Substitutions in a minibinder against an Amphibacillus iron-sulfur cluster biosynthesis family protein

The starting design is an 84-residue minibinder that rests its first helix, several strands and adjoining loops against an iron-sulfur cluster biosynthesis family protein from Amphibacillus. All structures and binding outcomes here come from computation, not from experiment.

Target sequence: MKLIIDSQATARLKSYQTEAKPYLLLYFDSSGCQCTVTGTPTLRFTAKVEKSYHIVEQANFCVYISDFDQMFFEDVVELKDLAYGFKLTSPSGLLNPMIPNQHLLNENEKVVKANEKI

Starting design: GSAARESLAQAERRARRIAEKFRARGYTPEISSVSRDGNDLSIFTVVLRLSKDGKPTTMRITIRKDGDPPKYVVIDARNEEAAQ

Co-folded model of the target and the binder:
């Protein structure tokens, strides 16, 4: 499995990357509001790499995906820069039209830690 | 029409590919349904039941027919248990 990130997206992701959360996780986000869980394909920074994670080939980042979520992705996915976020695509079409910039910032750490307790 | 039947058949093939990936990982998959969305003819909903070690999980998977030539891509996969 491979993730392609364009040059503008790479630069912006590096500006969001921290020593505390250096890794990227590709996943289906089921952690929306409490009344609705949206399983949309998306990307976030994470501090932890679990033993069940697989490596996603990427030139500029250490990128991971869970064994479970890998079943729903195609072998190649692409992340492109947008004005207010990122677009995730595949050769078969659009996966996520807009990943908000906030999703790649500190707010997502709280949600990731809650999921780790499962 | 025949185009509608073909697109549904292609969405079913995509669902079967996903199910077989789970079978290779030790799950017992069952495709409960594959249906076209009533409002968007390019959208299909798959209900996939998975069981492993006696624990059932129900997934609702959304597939979109996209592009030319058309391809069938997963754009949403959610756990029905979490959608309560």
């Amino acid at each position: 499995m491979k993730l392609i990130i364009d040059s503008q997206a790479t630069a912006r992701l590096k500006s969001y990357q921290t020593e505390a959360k250096p890794y990227l996780l590709l996943y289906f986000d089921s952690s929306g509001c409490q009344c609705t869980v949206t399983g949309t394909p998306t990307l976030r920074f994470t501090a932890k790499v679990e033993k069940s994670y697989h490596i996603v080939e990427q030139a500029n980042f250490c990128v991971y995906i869970s064994d479970f979520d890998q079943m729903f992705f195609e072998d190649v996915v692409e992340l492109k820069d947008l004005a207010y976020g990122f677009k995730l695509t595949s050769p078969s079409g659009l996966l996520n039209p807009m990943i908000p910039n906030q999703h790649l910032l500190n707010e997502n750490e709280k949600v990731v830690k809650a999921n780790e307790k499962i | 029409g025949s185009a509608a039947r073909e697109s549904l058949a292609q969405a079913e093939r995509r669902a079967r590919r996903i199910a077989e990936k789970f079978r290779a990982r030790g799950y017992t998959p069952e495709i409960s349904s594959v249906s076209r969305d009533g409002n968007d003819l390019s959208i299909f909903t798959v209900v996939l039941r998975l069981s492993k070690d006696g624990k059932p999980t129900t997934m609702r998977i959304t597939i979109r027919k996209d592009g030319d030539p058309p391809k069938y891509v997963v754009i949403d996969a959610r756990n029905e248990e979490a959608a309560q």

Binder residues I18, F22, Y27, L50, M59 and I61 cover a hydrophobic patch formed by F68, M71 and F72 on a target helix, and binder R25 forms a salt bridge with target D67. On the binder's fourth strand, A77 contacts target F28 and F72 and shares a backbone hydrogen bond with target G39. Each candidate alters the parent sequence, meaning the best binder so far.

The first candidate, D66V with D76S, is predicted to diminish binding sharply. In the parent sequence, loop residue D66 lies against target G93 and strand residue D76 against target G39. The variant cannot be placed reliably on the target, so neither substitution can be singled out.

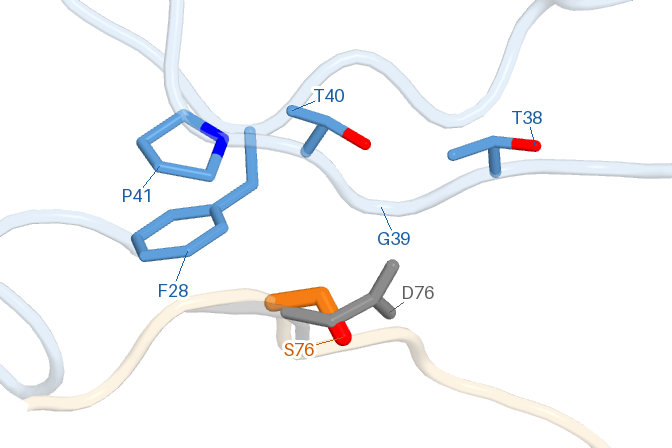
D76S overlaid on the parent pose near target T38, G39 and T40, with the old side chain gray, the new one orange and target residues blue. Each close-up shows one of several predicted models, with close polar atoms joined by dashes; the discussion ignores those that don't recur across predictions.

With K21E and Q84T, predicted binding is greatly reduced. Binder K21 rests on target M71, whereas Q84 has no stable contact. No dependable complex emerges, but reversing a charge near an acidic stretch of the target is a plausible cause.

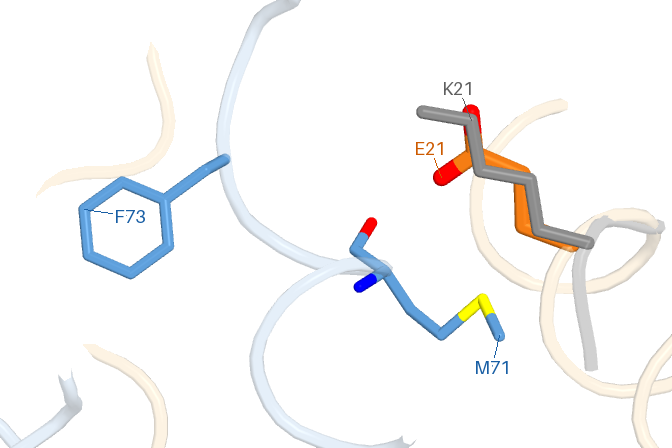
K21E overlaid on the parent pose, beside target M71 and F73.

K71G with A77V is predicted to boost binding substantially and becomes the parent sequence. V77 keeps alanine's contacts with target F28, F72 and G39, while G71 largely gives up the loop's contact with target S92. Binder R14 and K21 gain hydrogen bonds to the target backbone at F72 and F73, respectively, although binder R25, M59 and R78 lose some contact. Valine may fill the space between the aromatic rings better, but its effect is not isolated.

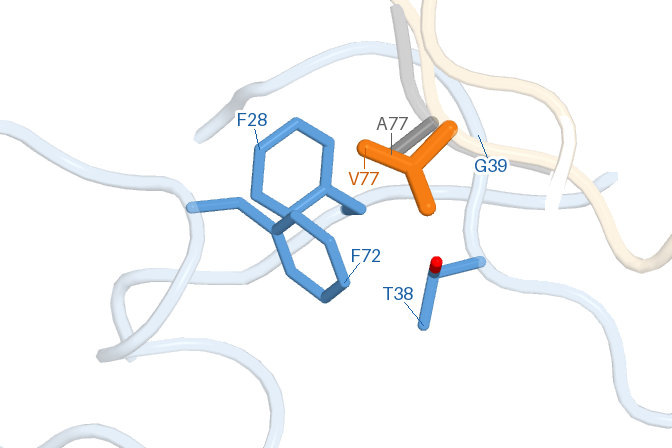
A77V with target F28, T38, G39 and F72.

I75L with V77Y leaves predicted binding essentially unchanged and is not retained. Y77 preserves valine's contacts, reaches target F68 and hydrogen bonds to target D69. L75 pairs its backbone with target T40, which isoleucine only grazes, while binder L50 loses target F68. A large aromatic residue thus appears to fit at position 77, although the added contacts bring no net benefit.

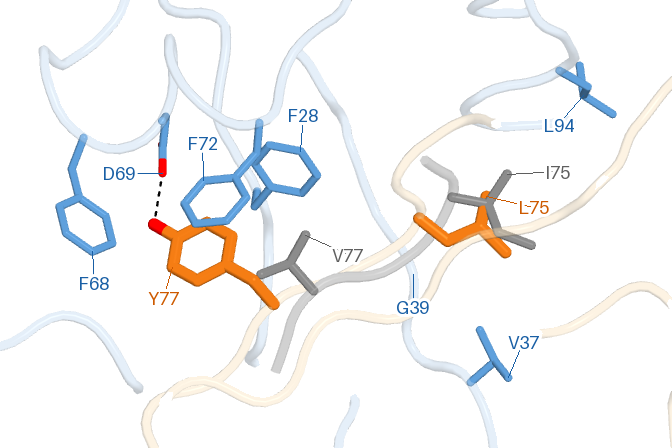
V77Y and I75L among target F28, G39, F68, D69, F72 and L94.

Predicted binding is improved by R36I with V73P, and both are carried forward. Binder position 36, on the first strand, has no lasting target contact before or after. P73 keeps the loop against target S92 and G93 but leaves L95, and binder M59 regains target F72. Proline may stiffen the loop favorably, though the contacts do not clearly explain the gain.

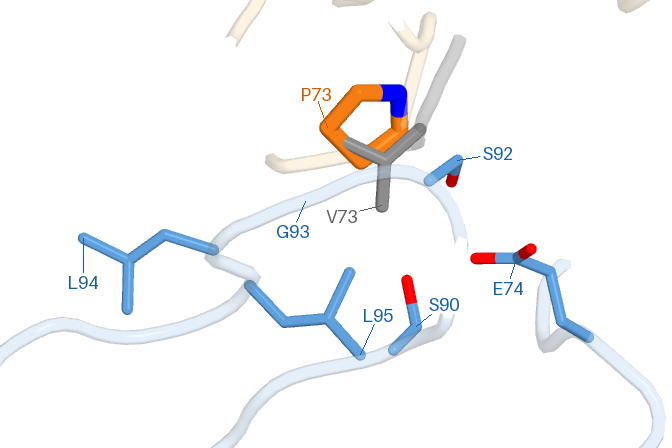
V73P beside target S90, S92, G93 and L95.

The candidate carrying M59I and P73N is predicted to diminish binding markedly. On the third strand, I59 touches target F68 and F72 as methionine does. N73 exchanges target G93 for L95 and hydrogen bonds to target S90. Despite new contacts from binder V74 and N79, binder K21 and D76 lose their hydrogen bonds to the target backbone and L50 leaves target F68, suggesting a less favorable overall fit.

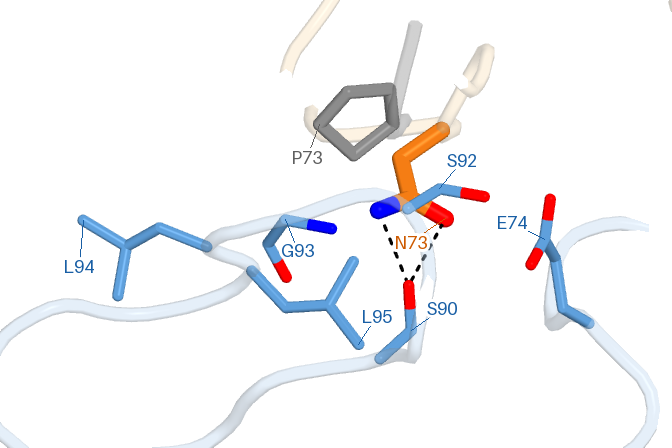
P73N beside target S90, S92, G93 and L95.

R25M with D76L leaves predicted binding greatly reduced. Methionine cannot reproduce the salt bridge from R25 to target D67, and leucine cannot make the side-chain hydrogen bond that D76 now offers the backbone of target G39. Either loss could matter, but the variant's placement is uncertain.

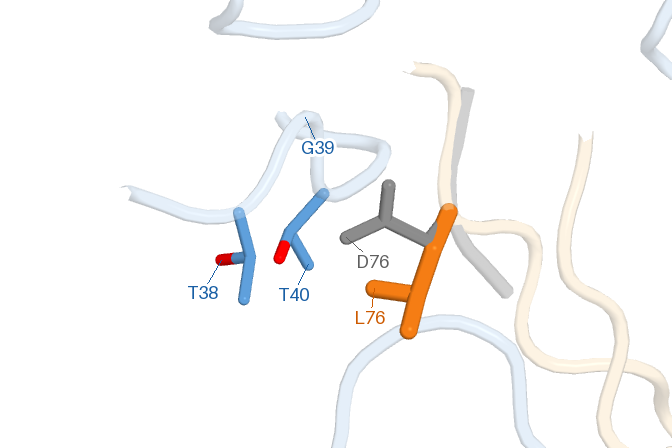
D76L overlaid on the parent pose, near target T38, G39 and T40.

R25L with D76Q is also predicted to diminish binding steeply, with no well-defined complex. Glutamine keeps a polar group at the position facing target G39, but that is evidently insufficient when leucine removes the charge paired with target D67.

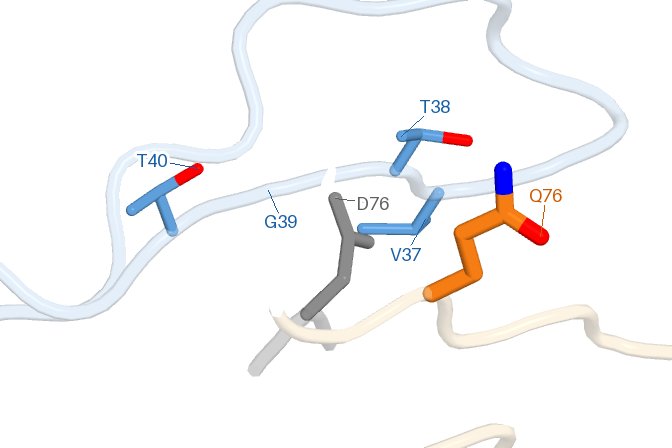
D76Q alongside target V37, T38, G39 and T40.

For F22L with D66S, predicted binding is much reduced. In the parent sequence, F22 spans target F68, M71 and F72, while D66 touches target G93 and hydrogen bonds to the backbone of target L94. The smaller replacements may fall short of these partners, though no trustworthy pose confirms it.

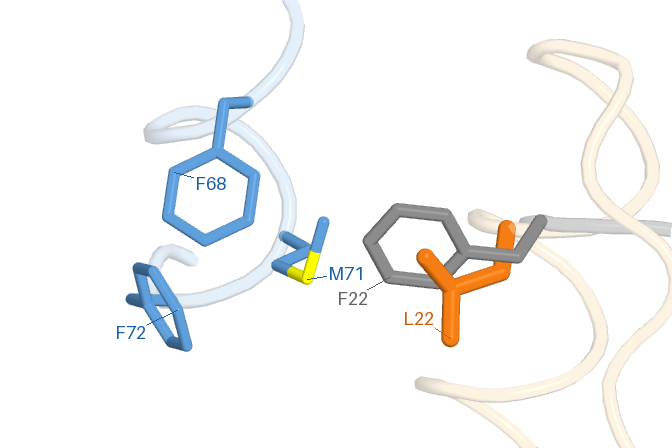
F22L facing target F68, M71 and F72.

Combining F22Y and I61R is predicted to diminish binding severely. Both original residues touch target F72, with I61 reaching it from the third strand. The new arrangement is unresolved, but burying a hydroxyl and a charge in this hydrophobic patch would probably be costly.

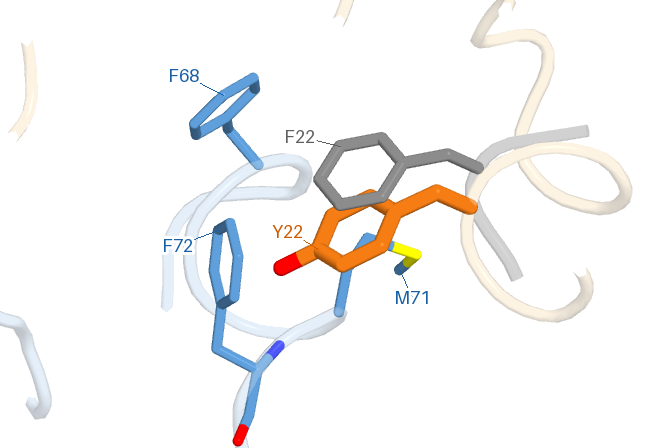
F22Y overlaid on the parent pose, facing target F68, M71 and F72.

With K21V and D76H, predicted binding is again greatly reduced. The parent residues hydrogen bond to the target backbone, K21 at F73 and D76 at G39. Valine lacks lysine's reach and donor group, and histidine may fit poorly, although the variant's own contacts cannot be established.

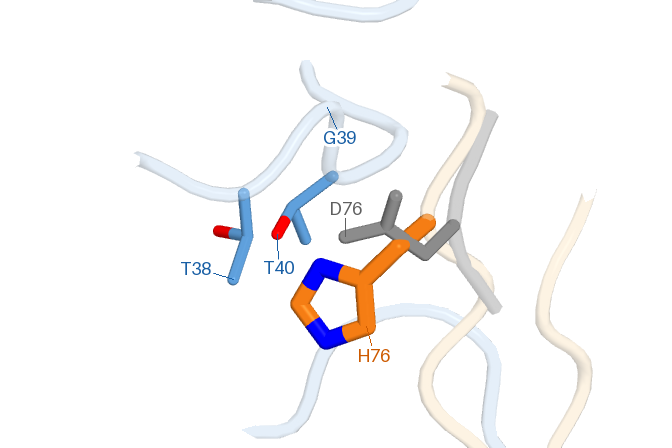
D76H overlaid on the parent pose, near target T38, G39 and T40.

G71R with V77A is predicted to diminish binding by a wide margin and yields no reliable pose. Alanine offers target F28 and F72 less surface than valine, and arginine adds bulk and charge where glycine only brushes target S92. This roughly undoes the earlier changes at these positions, again without separating them.

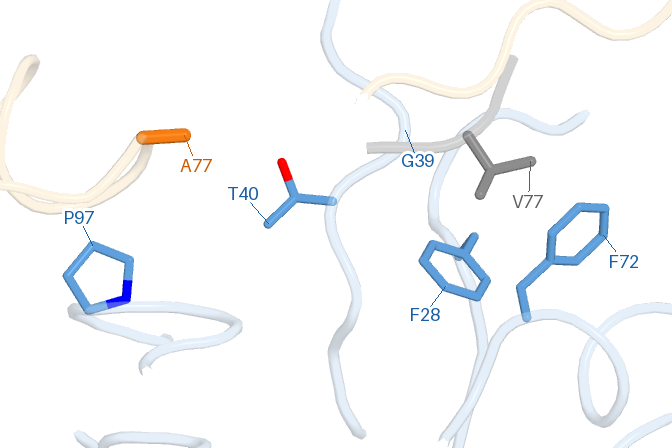
V77A overlaid on the parent pose, with target F28, G39 and F72.

Predicted binding is sharply reduced by I18F with I75V. Helix residue I18 sits on target F72, while I75 only skirts target P41, L94, L95 and nearby residues. Phenylalanine might crowd the hydrophobic patch, but the modelled complex is too uncertain to show this.

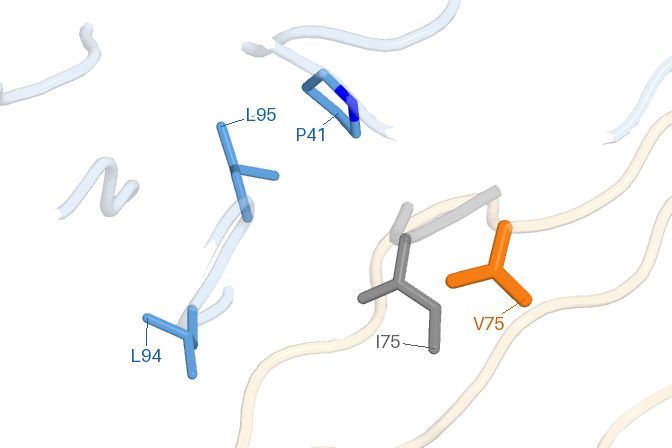
I75V near target P41, L94 and L95.

D76S with V77R is predicted to diminish binding heavily. Both parent residues hydrogen bond to target G39, and V77 also contacts target F28 and F72. The variant finds no convincing position, perhaps because a charged side chain suits this aromatic site less well than valine or tyrosine.

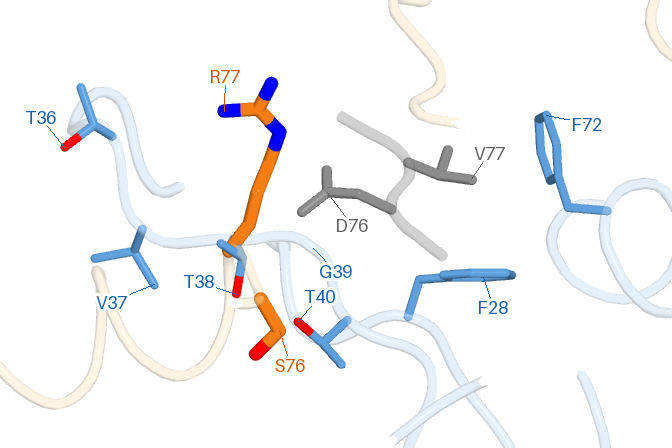
V77R and D76S overlaid on the parent pose, with target F28, T38, G39 and F72.

For F22V with V74L, predicted binding is greatly reduced, and the binding geometry is unclear. Valine removes the ring that covers target F68, M71 and F72, while leucine enlarges the loop residue resting on target F28. Both are nonpolar, which suggests that size and shape matter as well as hydrophobicity.

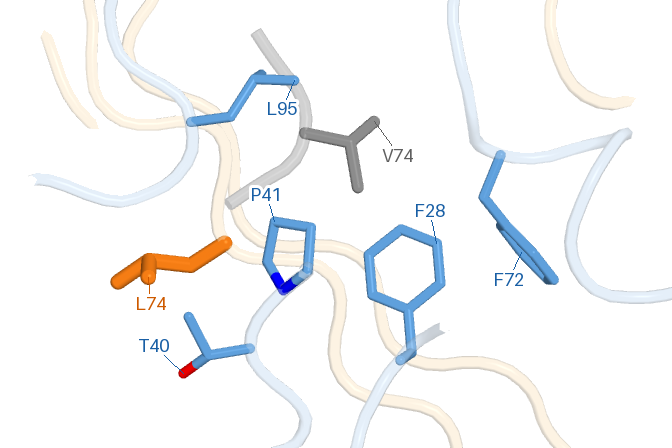
V74L overlaid on the parent pose, among target F28, P41, F72 and L95.

K21R with D76G is predicted to boost binding, and both substitutions are kept. R21 retains lysine's contact with target M71 and hydrogen bonds to the target backbone at Q70 and M71 as well as F73. G76 gives up the hydrogen bond to target G39, while binder R14 gains one to target S92. Arginine's guanidinium group may cap the carbonyls at the end of the target helix, though glycine's flexibility could also contribute.

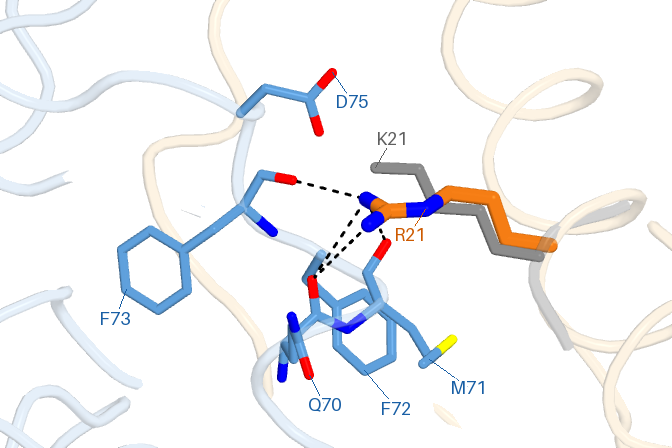
K21R with target Q70, M71, F72, F73 and D75.

The best design therefore carries K21R, R36I, K71G, V73P, D76G and A77V. Its predicted binding is greatly improved over the start, and its interface is modelled with confidence.

Final design: GSAARESLAQAERRARRIAERFRARGYTPEISSVSIDGNDLSIFTVVLRLSKDGKPTTMRITIRKDGDPPGYPVIGVRNEEAAQ

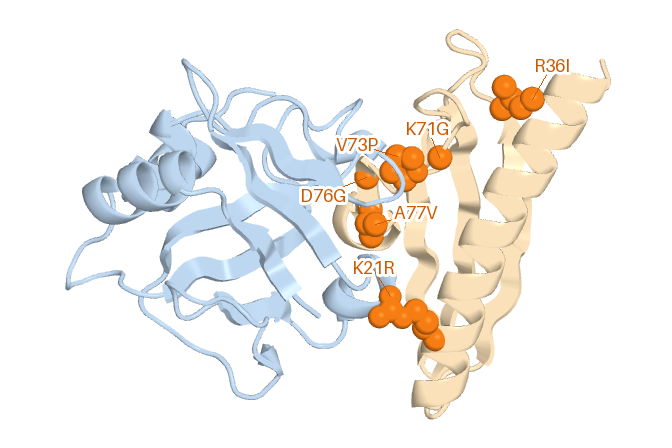
The final complex, with the target pale blue, the binder pale orange and side chains that differ from the start as orange spheres.

The predictions favor a close-fitting hydrophobic surface over target F28, F68, M71 and F72, supplied by binder I18, F22, L50, M59, I61, V74 and V77. Phenylalanine appears preferred at position 22, and valine or possibly tyrosine at 77, with the backbone bond to target G39 intact. Around this patch, they favor long, basic binder side chains: R21 at the end of the target helix, R25 against target D67 and R14 against target E74. In the binder loop, the best design holds P73 on target S92 and G93, keeps D66 bonded to target L94, and has glycine at 71.

The predictions disfavor candidates that put charge into the hydrophobic patch, replace F22 or D66, or remove the positive charge at binder position 21 or 25. Position 76 accepts aspartate or glycine, whereas candidates with serine, leucine, glutamine or histidine there fare poorly. Because every candidate carries a pair of substitutions, these single-position preferences remain inferences.